Researcher: The target is TsaE, a tRNA threonylcarbamoyladenosine biosynthesis protein from Mucispirillum, and the binder is an 86-residue helical miniprotein.

Target sequence: MKSEYILKTEEDTKNMAKEIAFDIKNKIIFLNGEIGAGKTTFTKYLVEAFGLKDEVCSPTFALENRYETENGLIIHFDLYRLKSEEELDMIGFYDTLKENATILIEWADKFNIEKYIKKYNIISFKIEDNNIRAVTIK

Starting binder: MEEEREELREEYLEQLRELAREFFRIRRKRRYDEDDYEEMKEIMDEVKELIEEVEEMLDEDLESFYEIGLEYFKNAYLQVIRKEER

Modelled complex:
Amino acid sequence: MKSEYILKTEEDTKNMAKEIAFDIKNKIIFLNGEIGAGKTTFTKYLVEAFGLKDEVCSPTFALENRYETENGLIIHFDLYRLKSEEELDMIGFYDTLKENATILIEWADKFNIEKYIKKYNIISFKIEDNNIRAVTIK
Amino acid sequence: MEEEREELREEYLEQLRELAREFFRIRRKRRYDEDDYEEMKEIMDEVKELIEEVEEMLDEDLESFYEIGLEYFKNAYLQVIRKEER
């Protein structure tokens, strides 16, 4: 799995998702990046790479989207709207992190959740000039 | 008095957390039997009663304070009901 990517087209995002899908399967992934930086597009192609071709939507208003795929469960969270850590308990967030699934979390740094998560990766999307995306993976 | 009110608030919140934990444990199953549906319905009835009790006893609007979490909780239940109808 490469640690850096330059995405000039949507096809580049699709190819990156295919390339890393096996390496991130059943892991917890923090998706960082500003609005429109490509997080939902990446998720769409990751779900396709896992063997599902359903419409993928941003979970900002739904908090959580679940995708049953041929190669496992993908759970996609967006913590943007939550007002407090107490609301995380009400949605069963920490129990969901224990599921056998690939778990994608947008806005993970809004609360200090990383102190309760032993192992995770970070995928950061940065918008560059000319509609190019710079992606780093840690 | 204010300390007693704070202790009562924490007791209500802990009850709500336990109800949510029980509900989502069942909701994560791939298949639901009749007991699962009945239990989830009973949990939601208890949540409704708890919200009303908090408003009465503490004069607090729990829904405005935990708006997003309670909205998600209610929507998760509605999804469960629609699964049963299918």
């Amino acid at each position: 799995m490469k640690s850096e990517y330059i995405l000039k087209t949507e096809e580049d995002t699709k190819n990156m998702a295919k390339e890393i899908a096996f390496d991130i399967k059943n892991k917890i992934i923090f998706l960082n990046g500003e609005i429109g930086a490509g997080k939902t597009t990446f998720t769409k192609y990751l779900v396709e790479a896992f063997g599902l071709k359903d419409e993928v939507c941003s979970p900002t208003f739904a908090l959580e989207n679940r995708y049953e795929t041929e190669n496992g469960l993908i759970i996609h969270f967006d913590l943007y709207r939550l007002k407090s850590e107490e609301e995380l308990d009400m949605i069963g967030f920490y129990d969901t992190l224990k599921e056998n699934a690939t778990i994608l979390i947008e806005w993970a740094d809004k609360f200090n959740i990383e102190k309760y998560i032993k192992k995770y990766n970070i995928i950061s999307f940065k918008i560059e000039d000319n509609n190019i995306r710079a992606v780093t993976i840690k | 008095m204010e300390e007693e009110r704070e202790e009562l608030r924490e007791e209500y919140l802990e009850q709500l957390r336990e109800l949510a934990r029980e509900f989502f444990r069942i909701r994560r199953k791939r298949r639901y039997d009749e007991d699962d549906y009945e239990e989830m319905k009973e949990i939601m009835d208890e949540v409704k009663e708890l919200i009303e009790e908090v408003e009465e006893m503490l004069d607090e609007d729990l829904e405005s304070f935990y708006e997003i979490g309670l909205e998600y909780f209610k929507n998760a239940y509605l999804q469960v009901i629609r699964k049963e109808e299918r």

What is the site like?

Modeller: It spans a target helix carrying Glu86, Glu87, Met90 and Ile91, a strand from Glu64 to Glu68, and loops bearing Leu63 and Arg81. All structures here, and all verdicts on binding, are computed rather than measured.

Researcher: What do Tyr66Thr, Gly69Tyr and Glu71Phe do in the binder's third helix?

Modeller: Predicted binding is essentially unchanged. Neither version has a reliable placement on the target, so contacts offer no explanation. The starting design remains the running best.

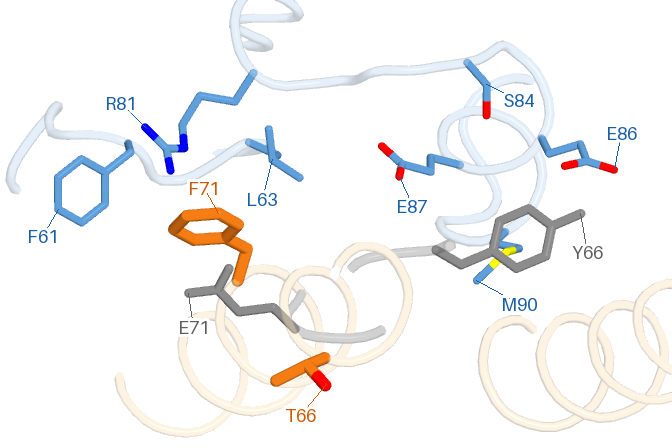
Glu71Phe and Tyr66Thr near target Leu63, Arg81 and Met90, with old side chains gray, new ones orange and target residues blue. In every panel, a dashed line is a polar contact in that particular model; the text goes by what most predictions agree on, which may be fewer bonds.

Researcher: And Arg27Glu with Arg28Ile, in the first helix?

Modeller: They reduce predicted binding and are dropped. Losing two positive charges may suit this acidic site poorly, but the placement is uncertain both before and after.

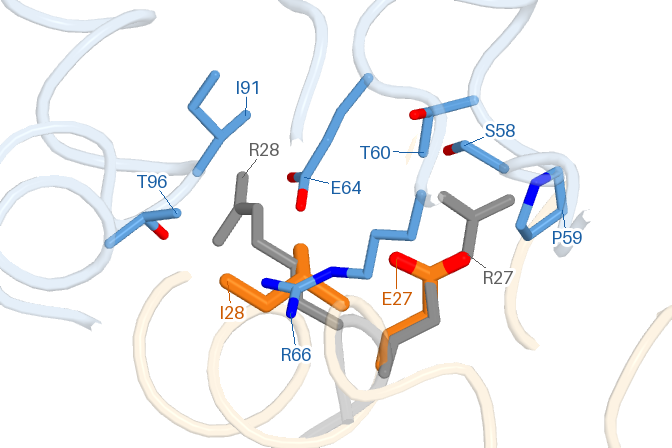
Arg27Glu and Arg28Ile near target Glu64, Arg66 and Ile91, with the old binder overlaid on the new pose.

Researcher: What about Leu13Lys with Glu71Asp?

Modeller: Predicted binding improves, and the pair enters the running best. The binder now has a definite position. Lys13, in the first helix, grazes target Glu86, while Asp71 finds no lasting partner. A positive charge near that acid plausibly helps, though neither mutation is tested alone.

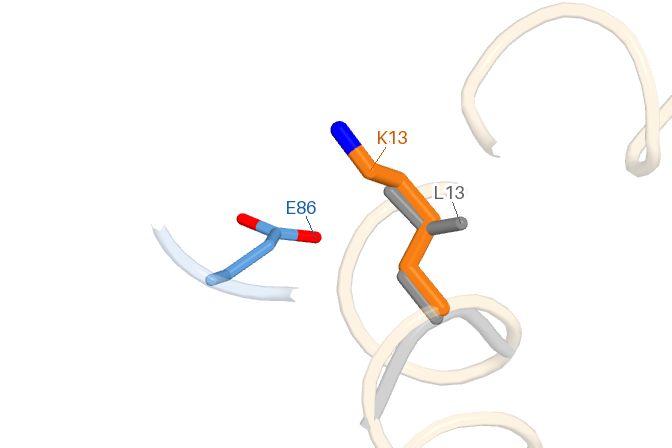
Leu13Lys beside target Glu86, with the old binder overlaid on the new pose.

Researcher: How do Ala20Val, Phe24Leu and Asp33Ser fare?

Modeller: This round improves predicted binding, so all three are kept. In the first helix, Ala20 rests against target Met90, and the larger Val20 also reaches Ile91, perhaps covering that hydrophobic patch better. Phe24 leans on target Ile91, whereas Leu24 only brushes it and Gly92. Loop position 33 stays clear.

The binder also shifts. Its Arg27 gains a salt bridge to target Glu64, while its Arg21 leaves target Asp89 and Met90, so the benefit cannot be assigned to one change.

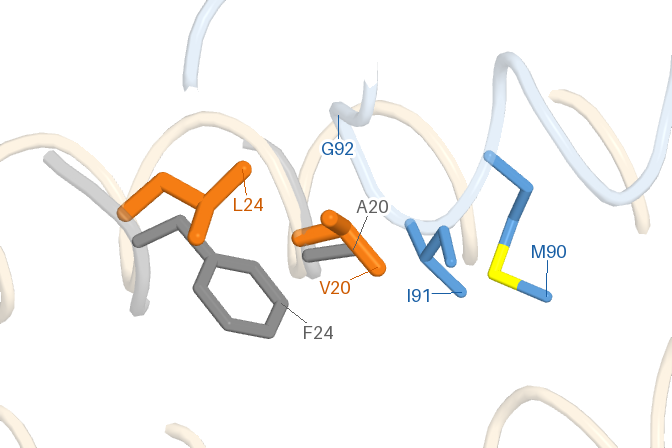
Ala20Val and Phe24Leu near target Met90, Ile91 and Gly92, with the old binder overlaid on the new pose.

Researcher: What happens with Arg17Ser, Arg27Gly and Lys83Met?

Modeller: Predicted binding is greatly reduced, and the set is discarded. Binder Arg17, Arg27 and Lys83 form salt bridges with target Glu86, Glu64 and Glu68, respectively. The replacements are all neutral, and the variant has no dependable placement. Removing three charge pairs is a likely cause, and glycine may also loosen the first helix.

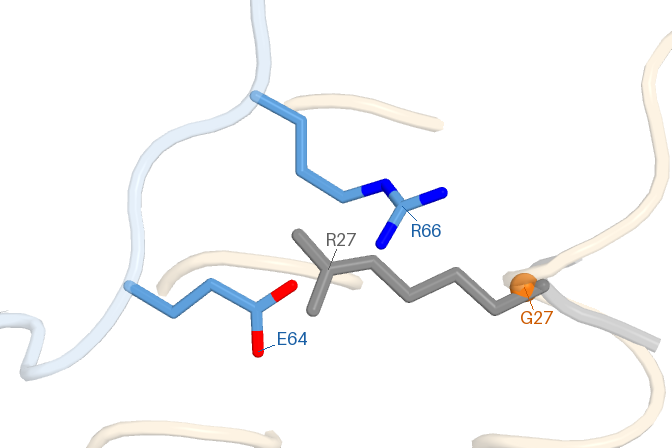
Arg27Gly near target Glu64 and Arg66, with the variant overlaid on the earlier pose.

Researcher: And Tyr72Lys, Asn75Gln and Arg86Lys?

Modeller: They bring a large reduction in predicted binding and are not kept. In the third helix, Tyr72 lies against target Leu63, Glu64 and Ile91 and hydrogen-bonds to Glu64. Binder Asn75 hydrogen-bonds to target Asn65 and the Glu64 backbone, and binder Arg86, in the tail, pairs with target Asp54.

The variant cannot be placed reliably. Lysine may be a poor substitute for a ring in partly hydrophobic surroundings, and glutamine may be too long for the asparagine's bonds.

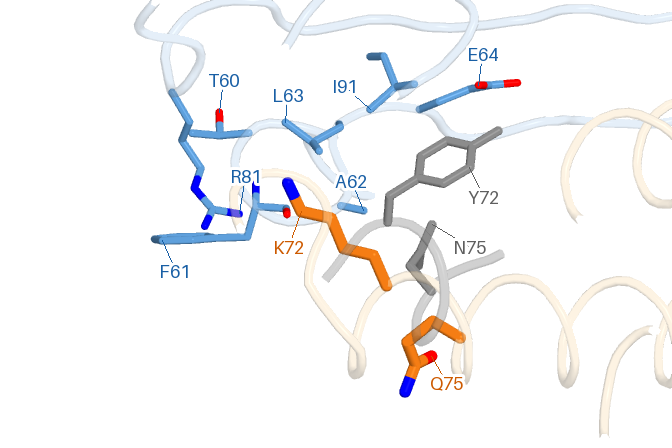
Tyr72Lys and Asn75Gln near target Leu63, Glu64 and Ile91, with the variant overlaid on the earlier pose.

Researcher: What comes of Arg28Tyr with Tyr72Trp?

Modeller: Again predicted binding is sharply reduced, so the running best stands. Binder Arg28 has a salt bridge to target Glu99 and a hydrogen bond to Thr96. Tyrosine cannot supply that charge, and tryptophan may be too bulky at 72. With no trustworthy position for the variant, both ideas are tentative.

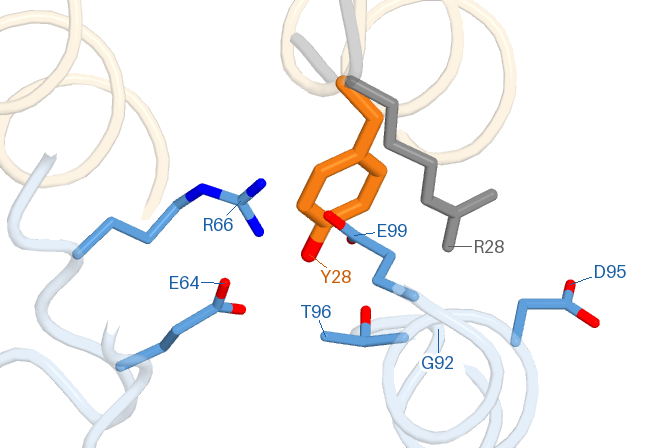
Arg28Tyr near target Asp95, Thr96 and Glu99, with the variant overlaid on the earlier pose.

Researcher: How about Gln79Trp and Arg86Tyr?

Modeller: Predicted binding is much reduced, and both are set aside. Binder Gln79, in the third helix, hydrogen-bonds to target Asn65 and the backbone of Glu64 and Arg66. Tryptophan probably cannot reproduce that network, and tyrosine cannot form binder Arg86's salt bridge to target Asp54. The variant's placement is unresolved.

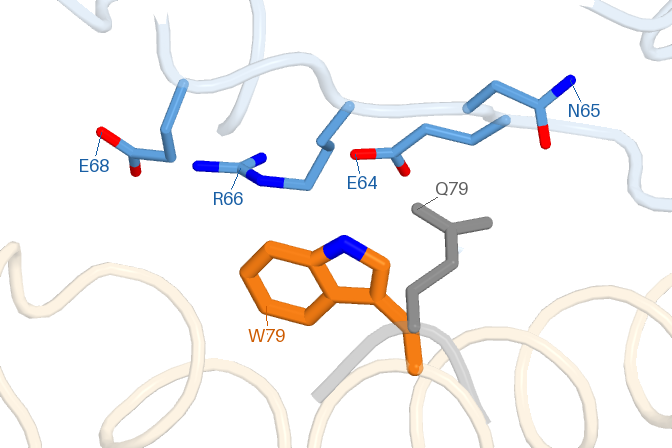
Gln79Trp near target Glu64, Asn65 and Arg66, with the variant overlaid on the earlier pose.

Researcher: What do Glu10Arg and Tyr72Phe do?

Modeller: The pair reduces predicted binding and is dropped. Binder Glu10, in the first helix, sits near the like charge of target Glu86, but Arg10 gains no steady contact in its place. Phe72 keeps the ring against target Leu63, Glu64 and Ile91 but lacks the hydroxyl that bonds to Glu64. Binder Arg28 and Ser64 also lose hydrogen bonds to target Thr96 and Glu87, which may contribute.

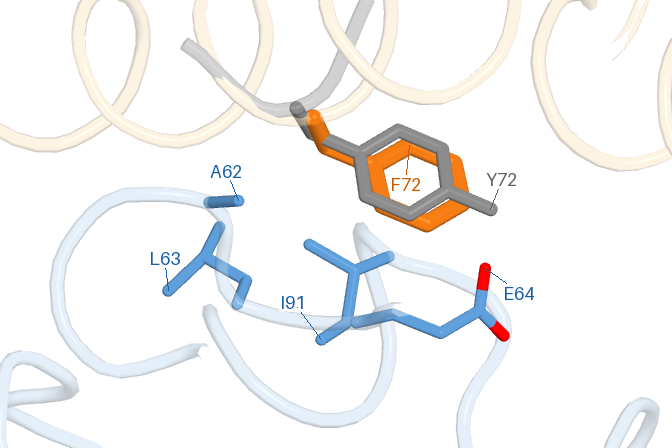
Tyr72Phe among target Leu63, Glu64 and Ile91.

Researcher: And Tyr72Phe paired with Leu58Gly?

Modeller: Here predicted binding is improved, and both join the running best. Phe72 touches target Glu64 and Ile91, again without the hydrogen bond, so the hydroxyl seems dispensable. Position 58 lies in a binder loop and makes no steady contact with either side chain, though glycine might ease the turn. Binder Arg17 and Leu24 settle against target Asp89 and Gly92, while Arg27 loses its bridge to target Glu64. These contacts do not clearly explain why the two Phe72 rounds differ.

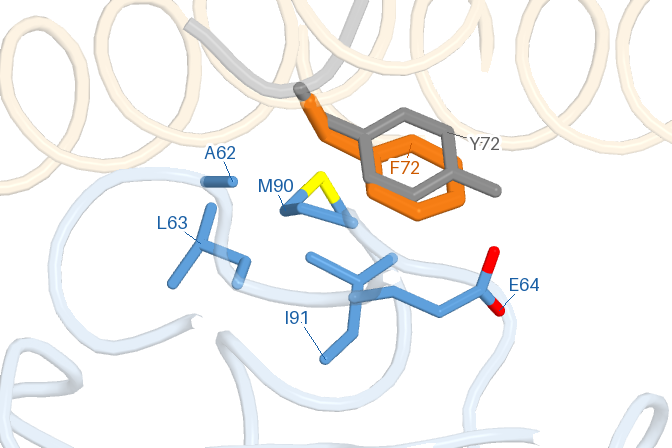
Tyr72Phe near target Glu64, Met90 and Ile91.

Researcher: What about Arg28Lys, Asp61Glu and Ser64His?

Modeller: Improved predicted binding carries all three into the running best. In the third helix, Ser64 hydrogen-bonds to target Glu87. The longer His64 keeps that bond, adds one to the backbone of target Arg81 and rests against target Lys83. Binder Arg27 regains its bridge to target Glu64, and binder Ile68 meets target Met90.

These gains may outweigh two apparent costs: Lys28 gives up the bridge to target Glu99, and Glu61, unlike the aspartate, approaches the like charge of target Glu86. Histidine's own share is not isolated.

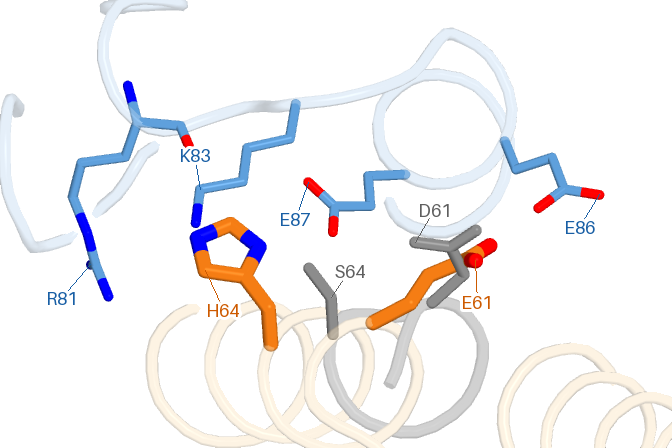
Ser64His and Asp61Glu near target Arg81, Lys83, Glu86 and Glu87.

Researcher: How do Leu24Val, Asp71Asn and Phe72Val turn out?

Modeller: Predicted binding is heavily reduced, and none is kept. By now binder Asp71 forms a salt bridge with target Arg81. Neutral Asn71 instead touches target Leu63 and hydrogen-bonds to the Phe61 backbone. Val72 still meets target Ile91 but not Glu64, and Val24 only skims Ile91. The lost charge pair and smaller hydrophobic side chains could each matter.

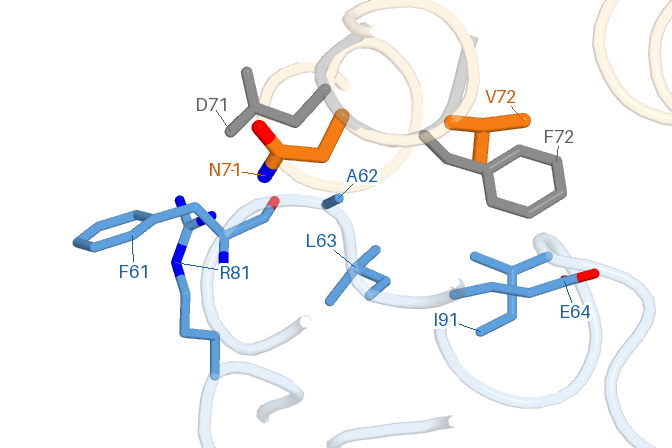
Asp71Asn and Phe72Val near target Phe61, Leu63, Arg81 and Ile91.

Researcher: And Arg17Lys with Glu52Lys?

Modeller: They leave predicted binding about unchanged, so the running best stays. Lys17 preserves the arginine's salt bridge to target Glu86 and also touches Met90, suggesting that either positive side chain serves. Position 52, in the second helix, is away from the interface.

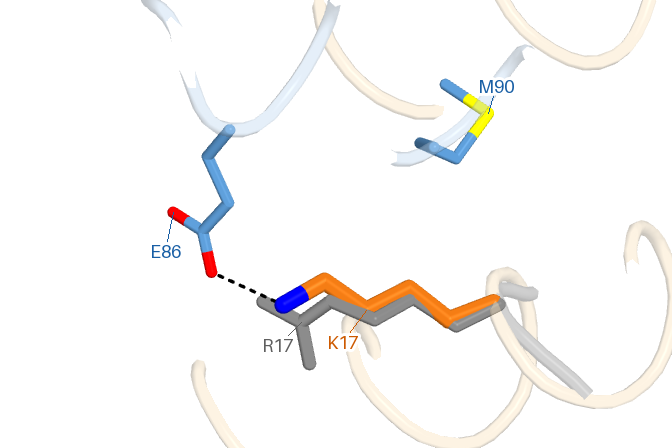
Arg17Lys beside target Glu86 and Met90.

Researcher: What follows from Arg5Glu and Lys48Glu?

Modeller: Predicted binding is effectively unchanged, and they are not carried forward. These first- and second-helix positions have no steady target contact before or after, which probably explains why reversing their charges matters little.

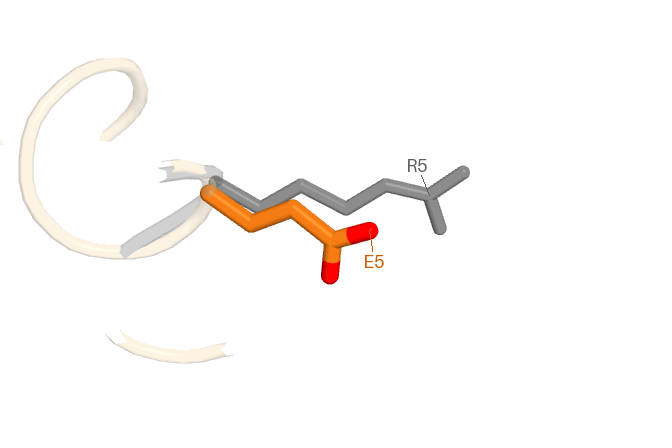
Arg5Glu, with no target residue close enough to be drawn.

Researcher: What about Lys13Asn and Glu61Arg?

Modeller: Reduced predicted binding rules this pair out. Binder Lys13 now has a salt bridge to target Glu86, which the shorter, neutral Asn13 merely grazes. Arg61 removes a like charge near that same glutamate but finds no partner. The lost bridge may outweigh any relief from repulsion.

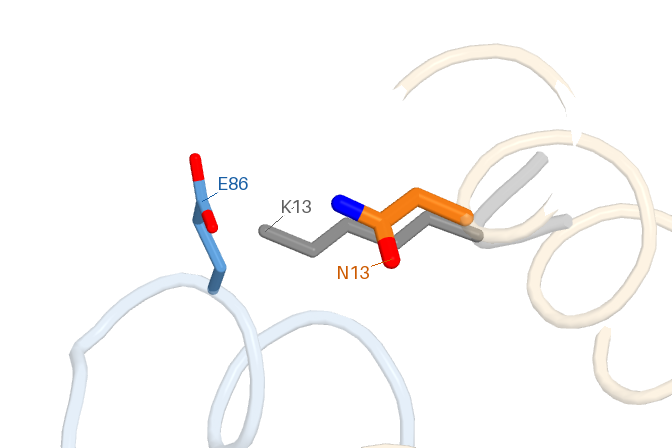
Lys13Asn beside target Glu86.

Researcher: And Leu24Val, Asp71Ala and Lys83Gly?

Modeller: The reduction in predicted binding is large, and the set is dropped. Ala71 loses the bridge to target Arg81 and makes only glancing contacts. Gly83, late in the third helix, loses the lysine's bridge to target Glu68, and Val24 just brushes target Gly92 and Asp95. New bridges from binder Arg17 to target Asp89 and binder Arg30 to target Glu68 apparently do not compensate.

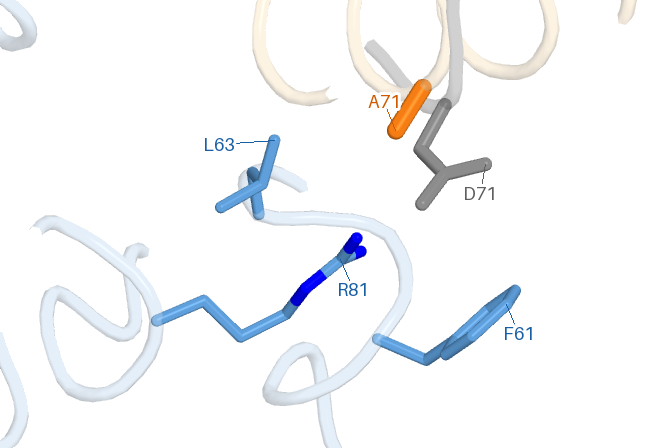
Asp71Ala near target Phe61, Leu63 and Arg81.

Researcher: What do Arg27Met and Asp71Gln do?

Modeller: Predicted binding is reduced, so neither is kept. Met27 abandons the arginine's contacts with target Glu64 and Arg66. Gln71 lies against target Ala62 and Leu63 rather than pairing with Arg81, and binder Asn75 moves its backbone hydrogen bond from target Glu64 to Ala62. Every variant replacing Asp71 fares worse, suggesting that its charge matters, although each carries other mutations.

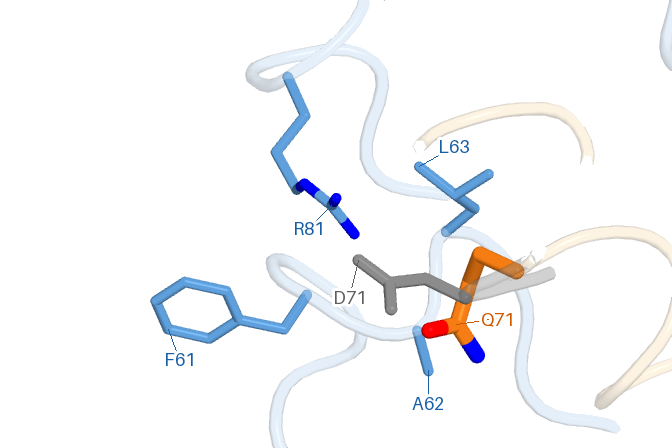
Asp71Gln near target Ala62, Leu63 and Arg81.

Researcher: Which design is best overall?

Modeller: The running best after the Arg28Lys, Asp61Glu and Ser64His round. Its predicted binding is greatly improved over the start, and its interface is modelled with confidence. It also carries Leu13Lys, Ala20Val, Phe24Leu, Asp33Ser, Leu58Gly, Glu71Asp and Tyr72Phe.

Final binder: MEEEREELREEYKEQLRELVREFLRIRKKRRYSEDDYEEMKEIMDEVKELIEEVEEMGDEELEHFYEIGLDFFKNAYLQVIRKEER

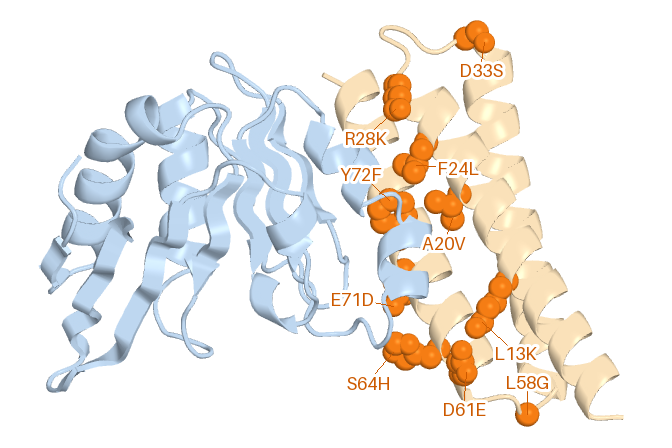
The final complex, with the target pale blue, the binder pale orange and side chains that differ from the start as orange spheres.

Researcher: So what does this target want from a binder?

Modeller: The predictions favor a hydrophobic centre ringed by matched charges. Binder Leu16, Val20, Phe65 and Ile68 cover target Met90, and a tyrosine- or phenylalanine-sized ring at 72 meets target Ile91. Positive side chains at binder 13 and 17 face target Glu86, while those at 27, 83 and 86 pair with target Glu64, Glu68 and Asp54. Aspartate at binder 71 answers target Arg81. Binder His64 hydrogen-bonds to target Glu87 and the Arg81 backbone, and Asn75 and Gln79 bond along the target strand.

With the caution that mutations always come in groups, the predictions argue against neutralizing those salt bridges, putting lysine, valine or tryptophan at binder 72, shrinking Leu24 to valine, or enlarging Asn75 and Gln79. Charge reversals away from the interface appear to offer little.